Q: The binder is a nanobody, the target is a DUF3253 domain-containing protein from Lecanoromycetidae, and the target sequence shown may be only one domain of it. Both chains are numbered sequentially from their first residue. What does the binder face?
Target sequence: MAREATIHREILITHLDRLLSARAYPKTICPSEVPRALTVTELKTLGVSDWRDLMPEVREMIWDLRQRGQVDILQKGSLVPDDVDLTDIKGPIRARKIPC
Starting nanobody sequence: QVQLQESGGGLVQAGGSLRLSCAASGSNFSKSLVGWYRQAPGKEREFVAAINRFGRANYADSVKGRFTISRDNAKNTVYLQMNSLKPEDTAVYYCAVPGPRLYGEEYWGQGTQVTVSS

In silico complex, binder last:
């Protein structure tokens, strides 16, 4: 349980970090790029058959990173306001890494 | 290497206020994301607030509206104003500068104790 959750997080963090870091600021990624980047072996390791099943976890990771100030979240080219929470957001989002 | 020093902790009554300072030496702090984290005994360290290089602030839900993070780049210092303090805010408070990786290495101060009595 705890080990499985840690493995999920490490695999997803590795892809998320690579994708965000490769996309030059101020360009964005679609969150679905993260689980779509998993290999067949990684999907089997995570015990999922469909990358879509990982989308809720990926969205929560991106939101946590936004709360930590590491990532911007955008809709229709504009920053999502700070008072809008993950549970309130409607429609597609984009994410980008804030330069260190 | 960034060297960080927290100050301003102490004992305060519930409902009171404290202002924490995080001063950096030996490097340029003005373009860094700076965060405040806290750790209560027996609990994992948790995020409190951060201010990025553009001056935008982010807060944990538990402190929104009560805590304010700010930076003074001329003094190479970041502040955490803590108002309406609750016993649940009791913890050691750390400032940190994250490394280049997401959730990667962070450079931490030694921490300052905040104790909120009821």
């Amino acid at each position: 349980m705890a080990r499985e959750a840690t493995i999920h997080r490490e695999i997803l963090i590795t892809h998320l970090d690579r994708l965000l870091s490769a996309r030059a600021y101020p360009k964005t990624i679609c969150p679905s790029e993260v689980p779509r980047a998993l290999t067949v072996t990684e999907l089997k390791t995570l015990g999922v058959s469909d990358w879509r099943d990982l989308m809720p976890e990926v969205r929560e990771m991106i939101w946590d990173l936004r709360q930590r100030g590491q990532v911007d979240i955008l809709q229709k080219g504009s920053l999502v306001p700070d008072d809008v929470d993950l549970t309130d957001i409607k429609g597609p989002i984009r994410a980008r890494k804030i330069p260190c | 290497q960034v060297q960080l020093q927290e100050s301003g902790g102490g004992l305060v009554q519930a409902g009171g206020s404290l202002r924490l300072s995080c001063a950096a030496s030996g490097s340029n702090f003005s373009k860094s994301l700076v965060g405040w984290y806290r750790q209560a005994p027996g609990k994992e360290r948790e995020f409190v607030a951060a201010i990025n290089r553009f001056g935008r602030a982010n807060y944990a839900d538990s402190v929104k509206g009560r805590f304010t993070i700010s930076r003074d780049n001329a003094k190479n210092t970041v502040y955490l104003q803590m108002n309406s303090l609750k016993p649940e805010d009791t913890a050691v408070y750390y400032c940190a500068v994250p490394g280049p990786r997401l959730y990667g290495e962070e450079y931490w101060g030694q921490g300052t104790q905040v104790t909120v009595s009821s």

A: It faces a mixed surface. Helical residues of the target supply a greasy patch (Ile13, Leu16, Leu65) edged by charge (Asp17, Asp64, Arg66, Arg68). Nearby lie Gly69, Gln70, Asp72 and a tail running from Lys97 to Cys100. In the starting model, the binder's CDR3 covers the greasy patch: Leu102 and Tyr103 pack there, while Arg101 forms a salt bridge with Asp17. CDR2 reaches the tail through Arg53 and Phe54, Asp72 through Arg56, and the Arg66 backbone through Asn58. Leu33 in CDR1 packs on Gly69 and Gln70. All structures and effects described here come from computation, not measurement, and real binding may differ.

Q: Trial 1 combines Asn58Ser in CDR2 with Pro100Val in CDR3. Asn58's side chain hydrogen-bonds to the backbone of the target's Arg66 and packs on Gln67; Pro100 offers a backbone hydrogen bond to Lys97. What happens?

A: Predicted affinity decreases, so the starting sequence remains the parent sequence. The model gives no dependable placement for the pair, so new contacts can't be read. Serine is shorter than asparagine and may reach the Arg66 backbone less well, but the two changes are not separated.

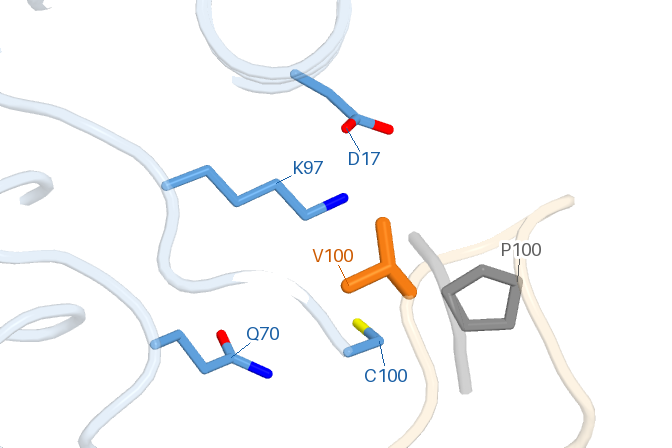
Close-up of Pro100Val laid onto the parent pose, with the old side chain gray, the new one orange, and target residues Asp17, Gln70, Lys97 and Cys100 blue. These views use one predicted model apiece and draw its polar contacts as dashes; the text follows the consensus of the predictions, so the two can differ.

Q: Trial 2 pairs Arg53Trp in CDR2 with Pro100Ile in CDR3. Arg53 packs on the target's Pro99 and its side chain hydrogen-bonds to the backbone of Cys100. Pro100 has the same backbone bond to Lys97 as before. Does the pair help?

A: The modelled interface deteriorates, and neither change is kept. Again the variant has no trustworthy pose. Tryptophan is bulky and lacks arginine's positive charge, which may suit the tail poorly, though Pro100Ile could share the blame.

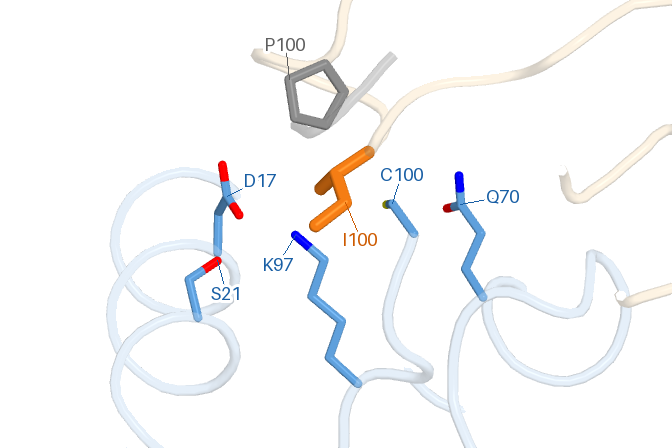
Close-up of Pro100Ile laid onto the parent pose, near target residues Asp17, Gln70, Lys97 and Cys100.

Q: Trial 3 makes Leu33Pro in CDR1 and Tyr103Ile in CDR3. Leu33 packs on the target's Gly69 and Gln70. Tyr103 packs on Ile13, Asp64, Leu65 and Arg68, and hydrogen-bonds to Asp64. What is the effect?

A: Together they are expected to enhance affinity, and both are carried forward. Pro33 still packs on Gly69, and Ile103 keeps Ile13 and Leu65 while giving up Asp64 and Arg68. Elsewhere in the binder, Lys31 now packs on Cys100, Ala50 on Arg68 and Asn52 on Gly69. In exchange, Phe47 loses Arg68, Leu102 loses Leu16, and Pro100 loses its bond to Lys97. An aliphatic side chain plausibly suits the greasy patch, but the gain belongs to the pair.

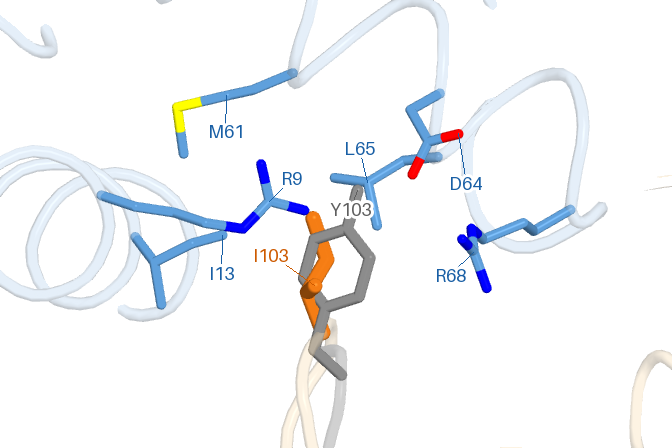
Close-up of Tyr103Ile beside target residues Ile13, Asp64, Leu65 and Arg68.

Q: Trial 4 is a single change, Glu106Thr, at the end of CDR3. In the new parent sequence, Glu106 forms a salt bridge with the target's Arg68. What does threonine do?

A: Predicted affinity increases, and Thr106 joins the parent sequence. Thr106 itself has no steady contact with the target, so the benefit does not come from a direct replacement. The neighbors shift instead: Pro100 regains its backbone bond to Lys97, Arg101 swaps a salt bridge with Glu10 for one with Asp17, and Leu102 packs on Ile13. Leu102's backbone bond to Gln70 and Ile103's packing on Leu65 are lost. Perhaps removing the acid lets CDR3 settle differently.

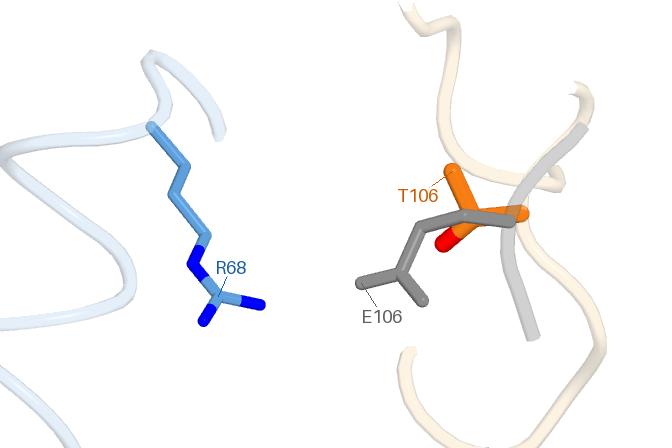
Close-up of Glu106Thr near target residue Arg68.

Q: Trial 5 tries Arg101Ser with Leu102Phe, side by side in CDR3. Arg101 packs on and forms a salt bridge with the target's Asp17. Leu102 packs on Ile13, Leu16, Asp17 and Leu65, with a backbone hydrogen bond to Asp17. How does the pair compare?

A: Predicted affinity is essentially unchanged, so the parent sequence stays as it is. Ser101 replaces the salt bridge with a hydrogen bond to Asp17. Phe102 loses Leu16 but also reaches Leu20, Gln70 and Lys97, and keeps its backbone bond. The wider aromatic contact may offset the lost charge pair, though the two effects can't be told apart.

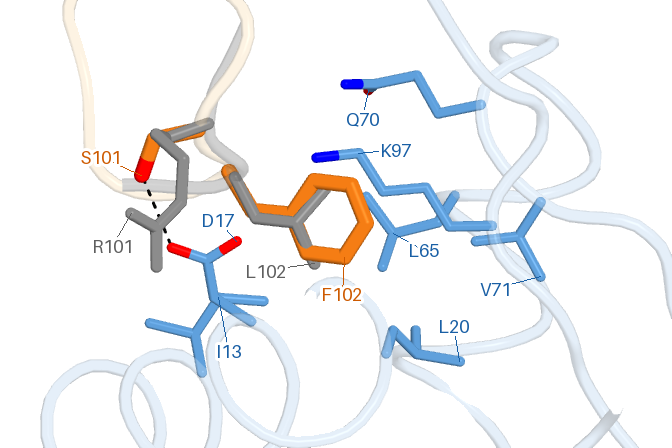
Close-up of Arg101Ser and Leu102Phe among target residues Ile13, Asp17, Leu20, Leu65, Gln70 and Lys97.

Q: Trial 6 joins Pro98Ala and Arg101Lys, both in CDR3. Pro98 packs on the target's Gln70, and Arg101 holds Asp17 as before. Is lysine a fair substitute?

A: Not in this pairing: the modelled interface deteriorates badly, and both changes are dropped. Ala98 still packs on Gln70, but Lys101 only grazes Asp17 and Gln70, and Leu102 no longer packs on Leu16. Lysine keeps the positive charge yet loses the salt bridge, which may explain part of the drop. The contribution of Pro98Ala remains unknown.

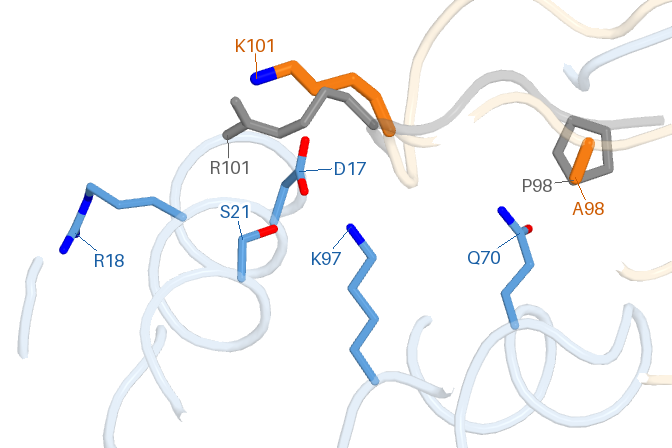
Close-up of Pro98Ala and Arg101Lys near target residues Asp17, Gln70 and Lys97.

Q: Trial 7 combines Arg53Trp with Arg101His. In the current parent sequence, Arg53 packs on the target's Ile98 and Pro99 and its side chain hydrogen-bonds to the Pro99 backbone; Arg101 still pairs with Asp17. What follows?

A: A large predicted loss of affinity, and the parent sequence stands. The model cannot place this variant reliably. The pair replaces two arginines that touch the target, so weaker charge and polar contacts are a reasonable suspicion, without showing which change matters more.

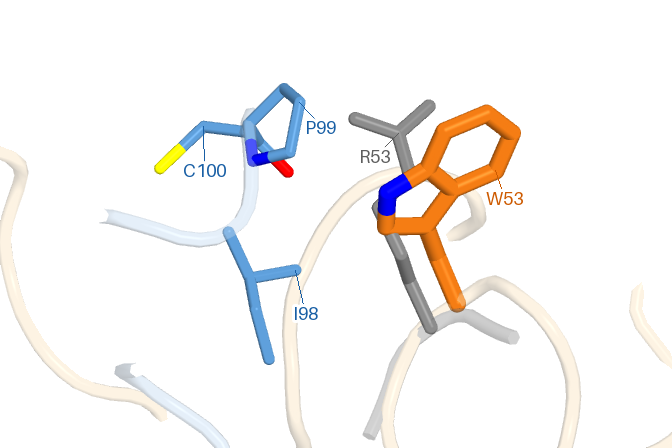
Close-up of Arg53Trp near target residues Ile98, Pro99 and Cys100.

Q: Trial 8 isolates position 53 with Arg53Ile. The arginine's contacts are those just described. Can a greasy side chain serve there?

A: It is expected to reduce affinity, so Arg53 is retained. Ile53 still packs on Ile98 and Pro99 but has lost the hydrogen bond to the Pro99 backbone. With packing preserved, that missing polar contact is the likeliest reason.

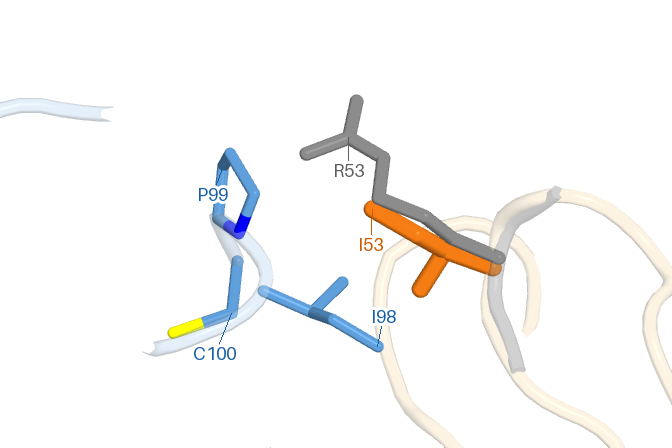
Close-up of Arg53Ile near target residues Ile98, Pro99 and Cys100.

Q: Trial 9 makes Tyr59Arg near CDR2 and Gly99Ser in CDR3. Tyr59 has only a marginal contact with the target's Gln67, and Gly99 only a marginal one with Gln70. Do these edge positions matter?

A: Predicted affinity decreases, and neither change is adopted. Both new residues lack steady contact with the target. Gains appear elsewhere: Ile103 packs on Leu65, while Gly104's backbone and Thr106 hydrogen-bond to Arg68. Against them, Asn58 loses a hydrogen bond to Arg66 and Pro100 loses its backbone bond to Lys97. Binder Asp61 also no longer sits near the like-charged Asp85 of the target. The lost bonds may outweigh the gains, but the contacts do not settle it.

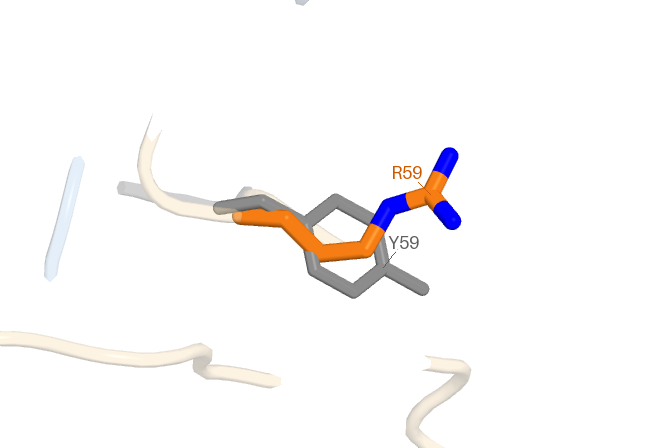
Close-up of Tyr59Arg, with no target residue close enough to be drawn.

Q: Trial 10 pairs Arg53Lys with Pro100Ile. Arg53 has its usual contacts with the target's Ile98 and Pro99, and Pro100 its backbone bond to Lys97. Does keeping the positive charge at 53 suffice?

A: The pair is expected to reduce affinity, and the parent sequence is unchanged. Lys53 keeps Ile98 and the hydrogen bond to the Pro99 backbone but no longer packs on Pro99. Ile100 preserves the backbone bond to Lys97. Less packing by lysine may contribute, although Pro100Ile is not ruled out.

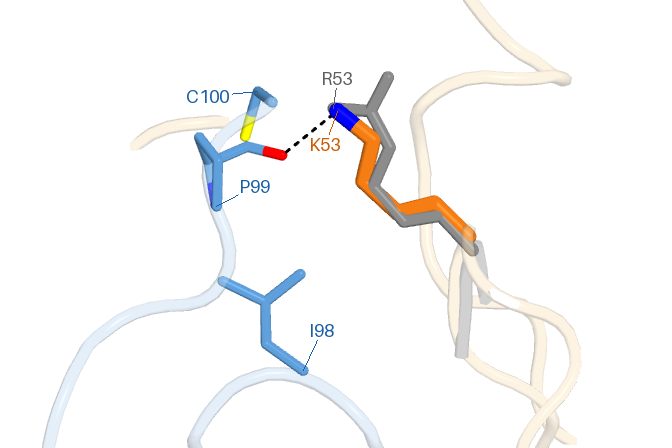
Close-up of Arg53Lys near target residues Ile98, Pro99 and Cys100.

Q: Trial 11 changes two CDR2 arginines, Arg53Met and Arg56Tyr. Arg53 contacts the target's tail as before; Arg56 forms a salt bridge with Asp72 and packs on Leu79. What is the result?

A: The modelled interface deteriorates sharply, and both arginines remain. No reliable pose emerges. Neither methionine nor tyrosine carries the positive charge that pairs with Asp72, a probable cost at position 56, but the trial cannot divide the loss.

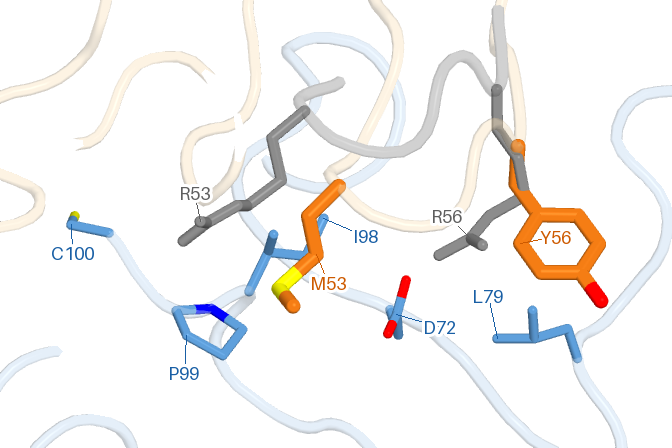
Close-up of Arg53Met and Arg56Tyr near target residues Asp72, Leu79, Ile98, Pro99 and Cys100.

Q: Trial 12 tests Asn58Lys with Leu102Ile. Asn58 hydrogen-bonds to the target's Arg66, including its backbone, and packs on Gln67. Leu102 lies against Ile13, Leu16, Asp17 and Leu65, with its backbone bonded to Asp17. How do they fare?

A: Predicted affinity decreases by a large margin, so neither enters the parent sequence. The variant's placement is too uncertain to read contacts. Lysine brings a positive charge close to Arg66, so repulsion is plausible; the share due to Leu102Ile stays open.

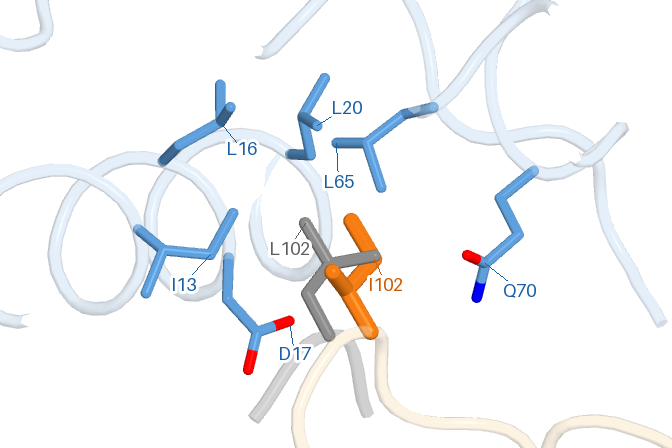
Close-up of Leu102Ile among target residues Ile13, Leu16, Asp17, Leu20, Leu65 and Gln70.

Q: Trial 13 joins Ser32Arg in CDR1 with Pro100Val in CDR3. Ser32 has no steady contact with the target, and Pro100 has its backbone bond to Lys97. What changes?

A: The modelled interface improves, and both changes are carried forward. Arg32 just brushes Cys100, while Val100 keeps the backbone bond to Lys97. The binder's Tyr37 now packs on and hydrogen-bonds to Arg68, though Asn58 loses one of its hydrogen bonds to Arg66. The new Tyr37 contacts may help, but the credit belongs to the pair.

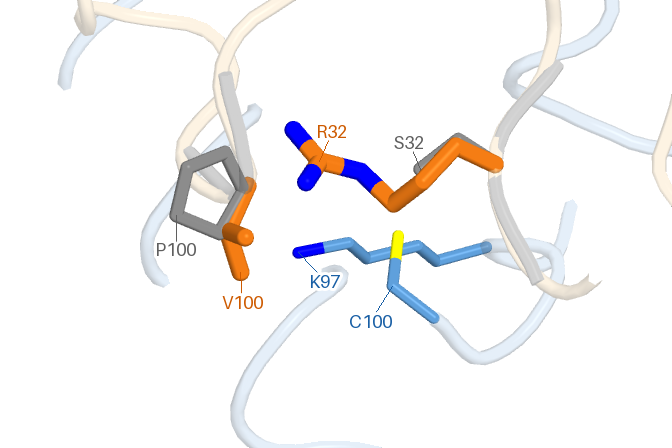
Close-up of Ser32Arg and Pro100Val near target residues Lys97 and Cys100.

Q: Trial 14 swaps two arginines for glutamine: Arg32Gln and Arg56Gln. Arg32 has its slight contact with the target's Cys100, and Arg56 its salt bridge with Asp72. Is a polar, neutral side chain enough?

A: It appears not to be: a large drop in affinity is predicted, and both arginines stay. The pose is unreliable, so new contacts are unknown. Glutamine cannot form a salt bridge with Asp72, a likely part of the loss, but Arg32Gln may also contribute.

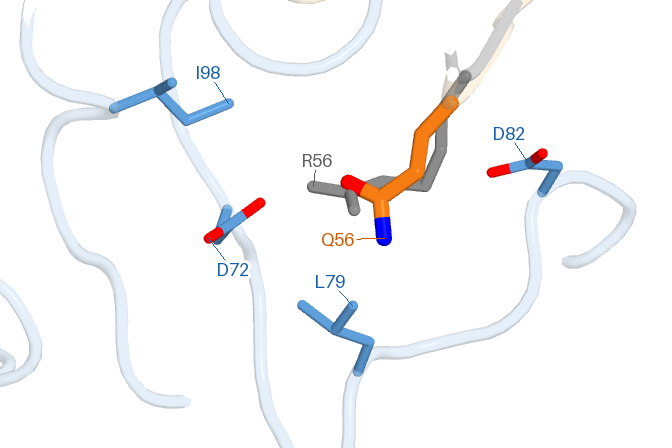
Close-up of Arg56Gln near target residues Asp72, Leu79, Asp82 and Ile98.

Q: Trial 15 makes Asn58Glu alone. Asn58 hydrogen-bonds to the target's Arg66 backbone and packs on Gln67. Could an acid do better beside Arg66 and Arg68?

A: It is expected to reduce affinity severely, so Asn58 remains. The model offers no confident placement. Attraction to nearby arginines would have favored glutamate, so simple charge matching does not explain the result; perhaps the spot suits a smaller, neutral amide.

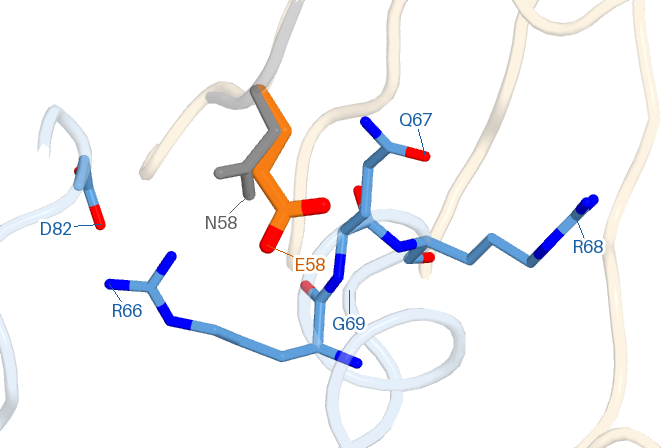
Close-up of Asn58Glu laid onto the parent pose, near target residues Arg66, Gln67, Arg68, Gly69 and Asp82.

Q: Trial 16 tests Arg32Ala by itself. Arg32 makes only a slight contact with the target's Cys100. Does that arginine earn its place?

A: The prediction says it does: affinity decreases with alanine, and Arg32 stays. Ala32 has no steady target contact, and Leu102 stops packing on Leu16. Such a slight direct contact does not fully explain the loss; an indirect effect on CDR3 is possible.

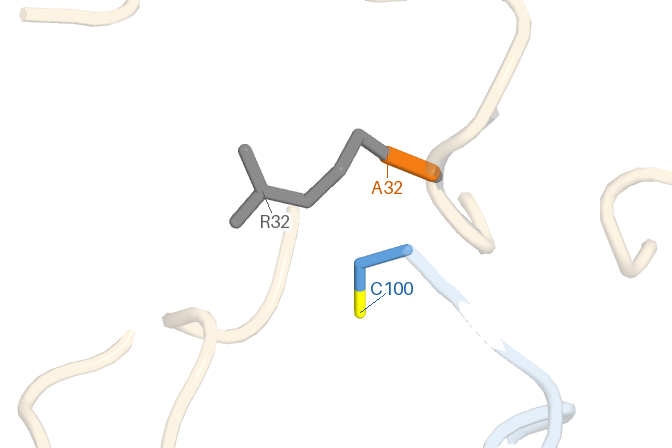
Close-up of Arg32Ala near target residue Cys100.

Q: Trial 17 couples Phe54Lys in CDR2 with Leu102Trp in CDR3. Phe54 packs on the target's Ile98. Leu102 packs on Ile13, Leu16, Asp17, Leu65 and Gln70, with its backbone bond to Asp17. What is predicted?

A: The modelled interface deteriorates markedly, and the parent sequence is kept. Once more, no pose is dependable. Lysine swaps a greasy partner of Ile98 for a charged one, and tryptophan is far bulkier than leucine; either could hurt, and the trial does not separate them.

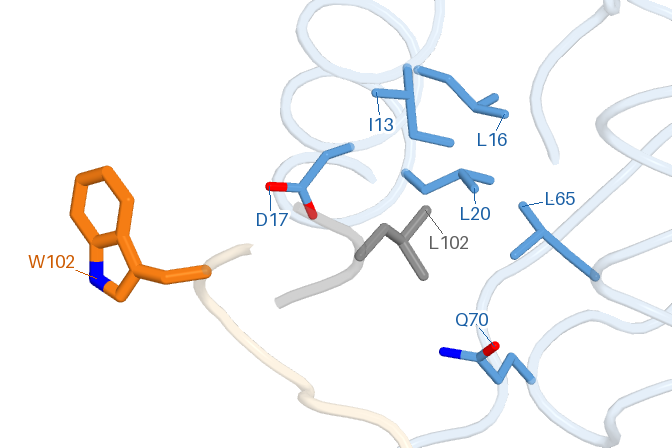
Close-up of Leu102Trp laid onto the parent pose, near target residues Ile13, Leu16, Asp17, Leu20, Leu65 and Gln70.

Q: Trial 18 is Arg56Gly alone. Arg56 forms its salt bridge with the target's Asp72. What does removing the side chain do?

A: Predicted affinity decreases, so Arg56 is kept. Gly56 barely meets Asp82 and has no side chain to pair with Asp72. Loss of that salt bridge is the simplest explanation.

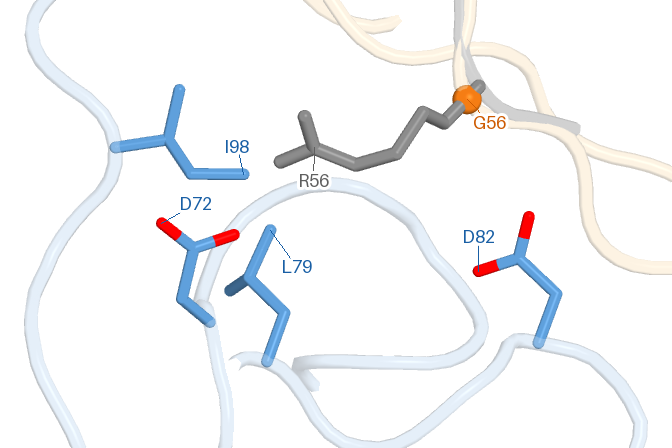
Close-up of Arg56Gly near target residues Asp72, Leu79, Asp82 and Ile98.

Q: Which sequence is the overall best, and how does it compare with the start?

A: It is the parent sequence set in trial 13, carrying Ser32Arg, Leu33Pro, Pro100Val, Tyr103Ile and Glu106Thr. Its predicted affinity is far higher than that of the starting sequence, and its modelled interface is confident.
Final nanobody sequence: QVQLQESGGGLVQAGGSLRLSCAASGSNFSKRPVGWYRQAPGKEREFVAAINRFGRANYADSVKGRFTISRDNAKNTVYLQMNSLKPEDTAVYYCAVPGVRLIGETYWGQGTQVTVSS

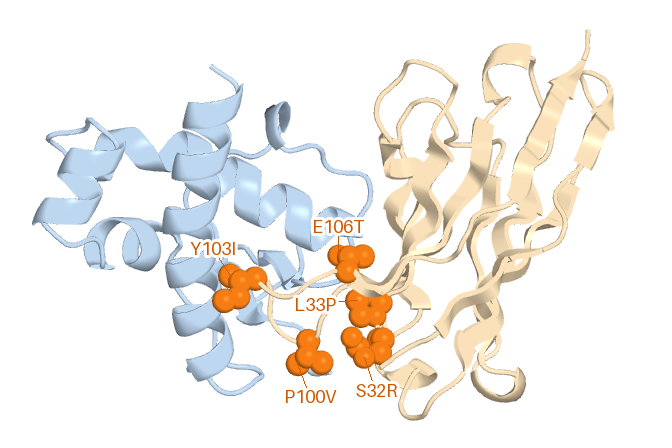
The whole final complex, with the target pale blue, the binder pale orange, and the side chains that differ from the start shown as orange spheres.

Q: What does this target want from a binder?

A: The predictions favor a greasy CDR3 center flanked by well-placed polar and charged residues. Leucine at 102 suits the patch around Ile13, Leu16 and Leu65; phenylalanine holds even alongside Arg101Ser, while isoleucine and tryptophan appear only in pairs that do much worse. Isoleucine at 103 is favored together with Pro33.

In CDR2, position 53 wants a side chain that both packs on the tail and hydrogen-bonds to its backbone. Arginine does so; isoleucine alone is worse, and no pair replacing this arginine improves. Position 56 wants a positive charge for Asp72: glycine alone costs affinity, and the pairs with tyrosine or glutamine fall further. At 58, asparagine is best kept, since glutamate alone is strongly disfavored and the pairs with serine or lysine also lose.

Arginine at 101 pairs with Asp17, but its necessity is uncertain because serine is tolerated beside Phe102. Arginine at 32 helps for reasons the contacts barely show. Valine at 100 is accepted with Arg32, yet pairs containing valine or isoleucine there also fail, so its own value is unresolved. At 106, threonine is favored over glutamate, a reminder that a visible salt bridge is not always worth keeping.

The changes to avoid, then, are those that strip the charge from 56, the hydrogen bond from 53, or the amide from 58.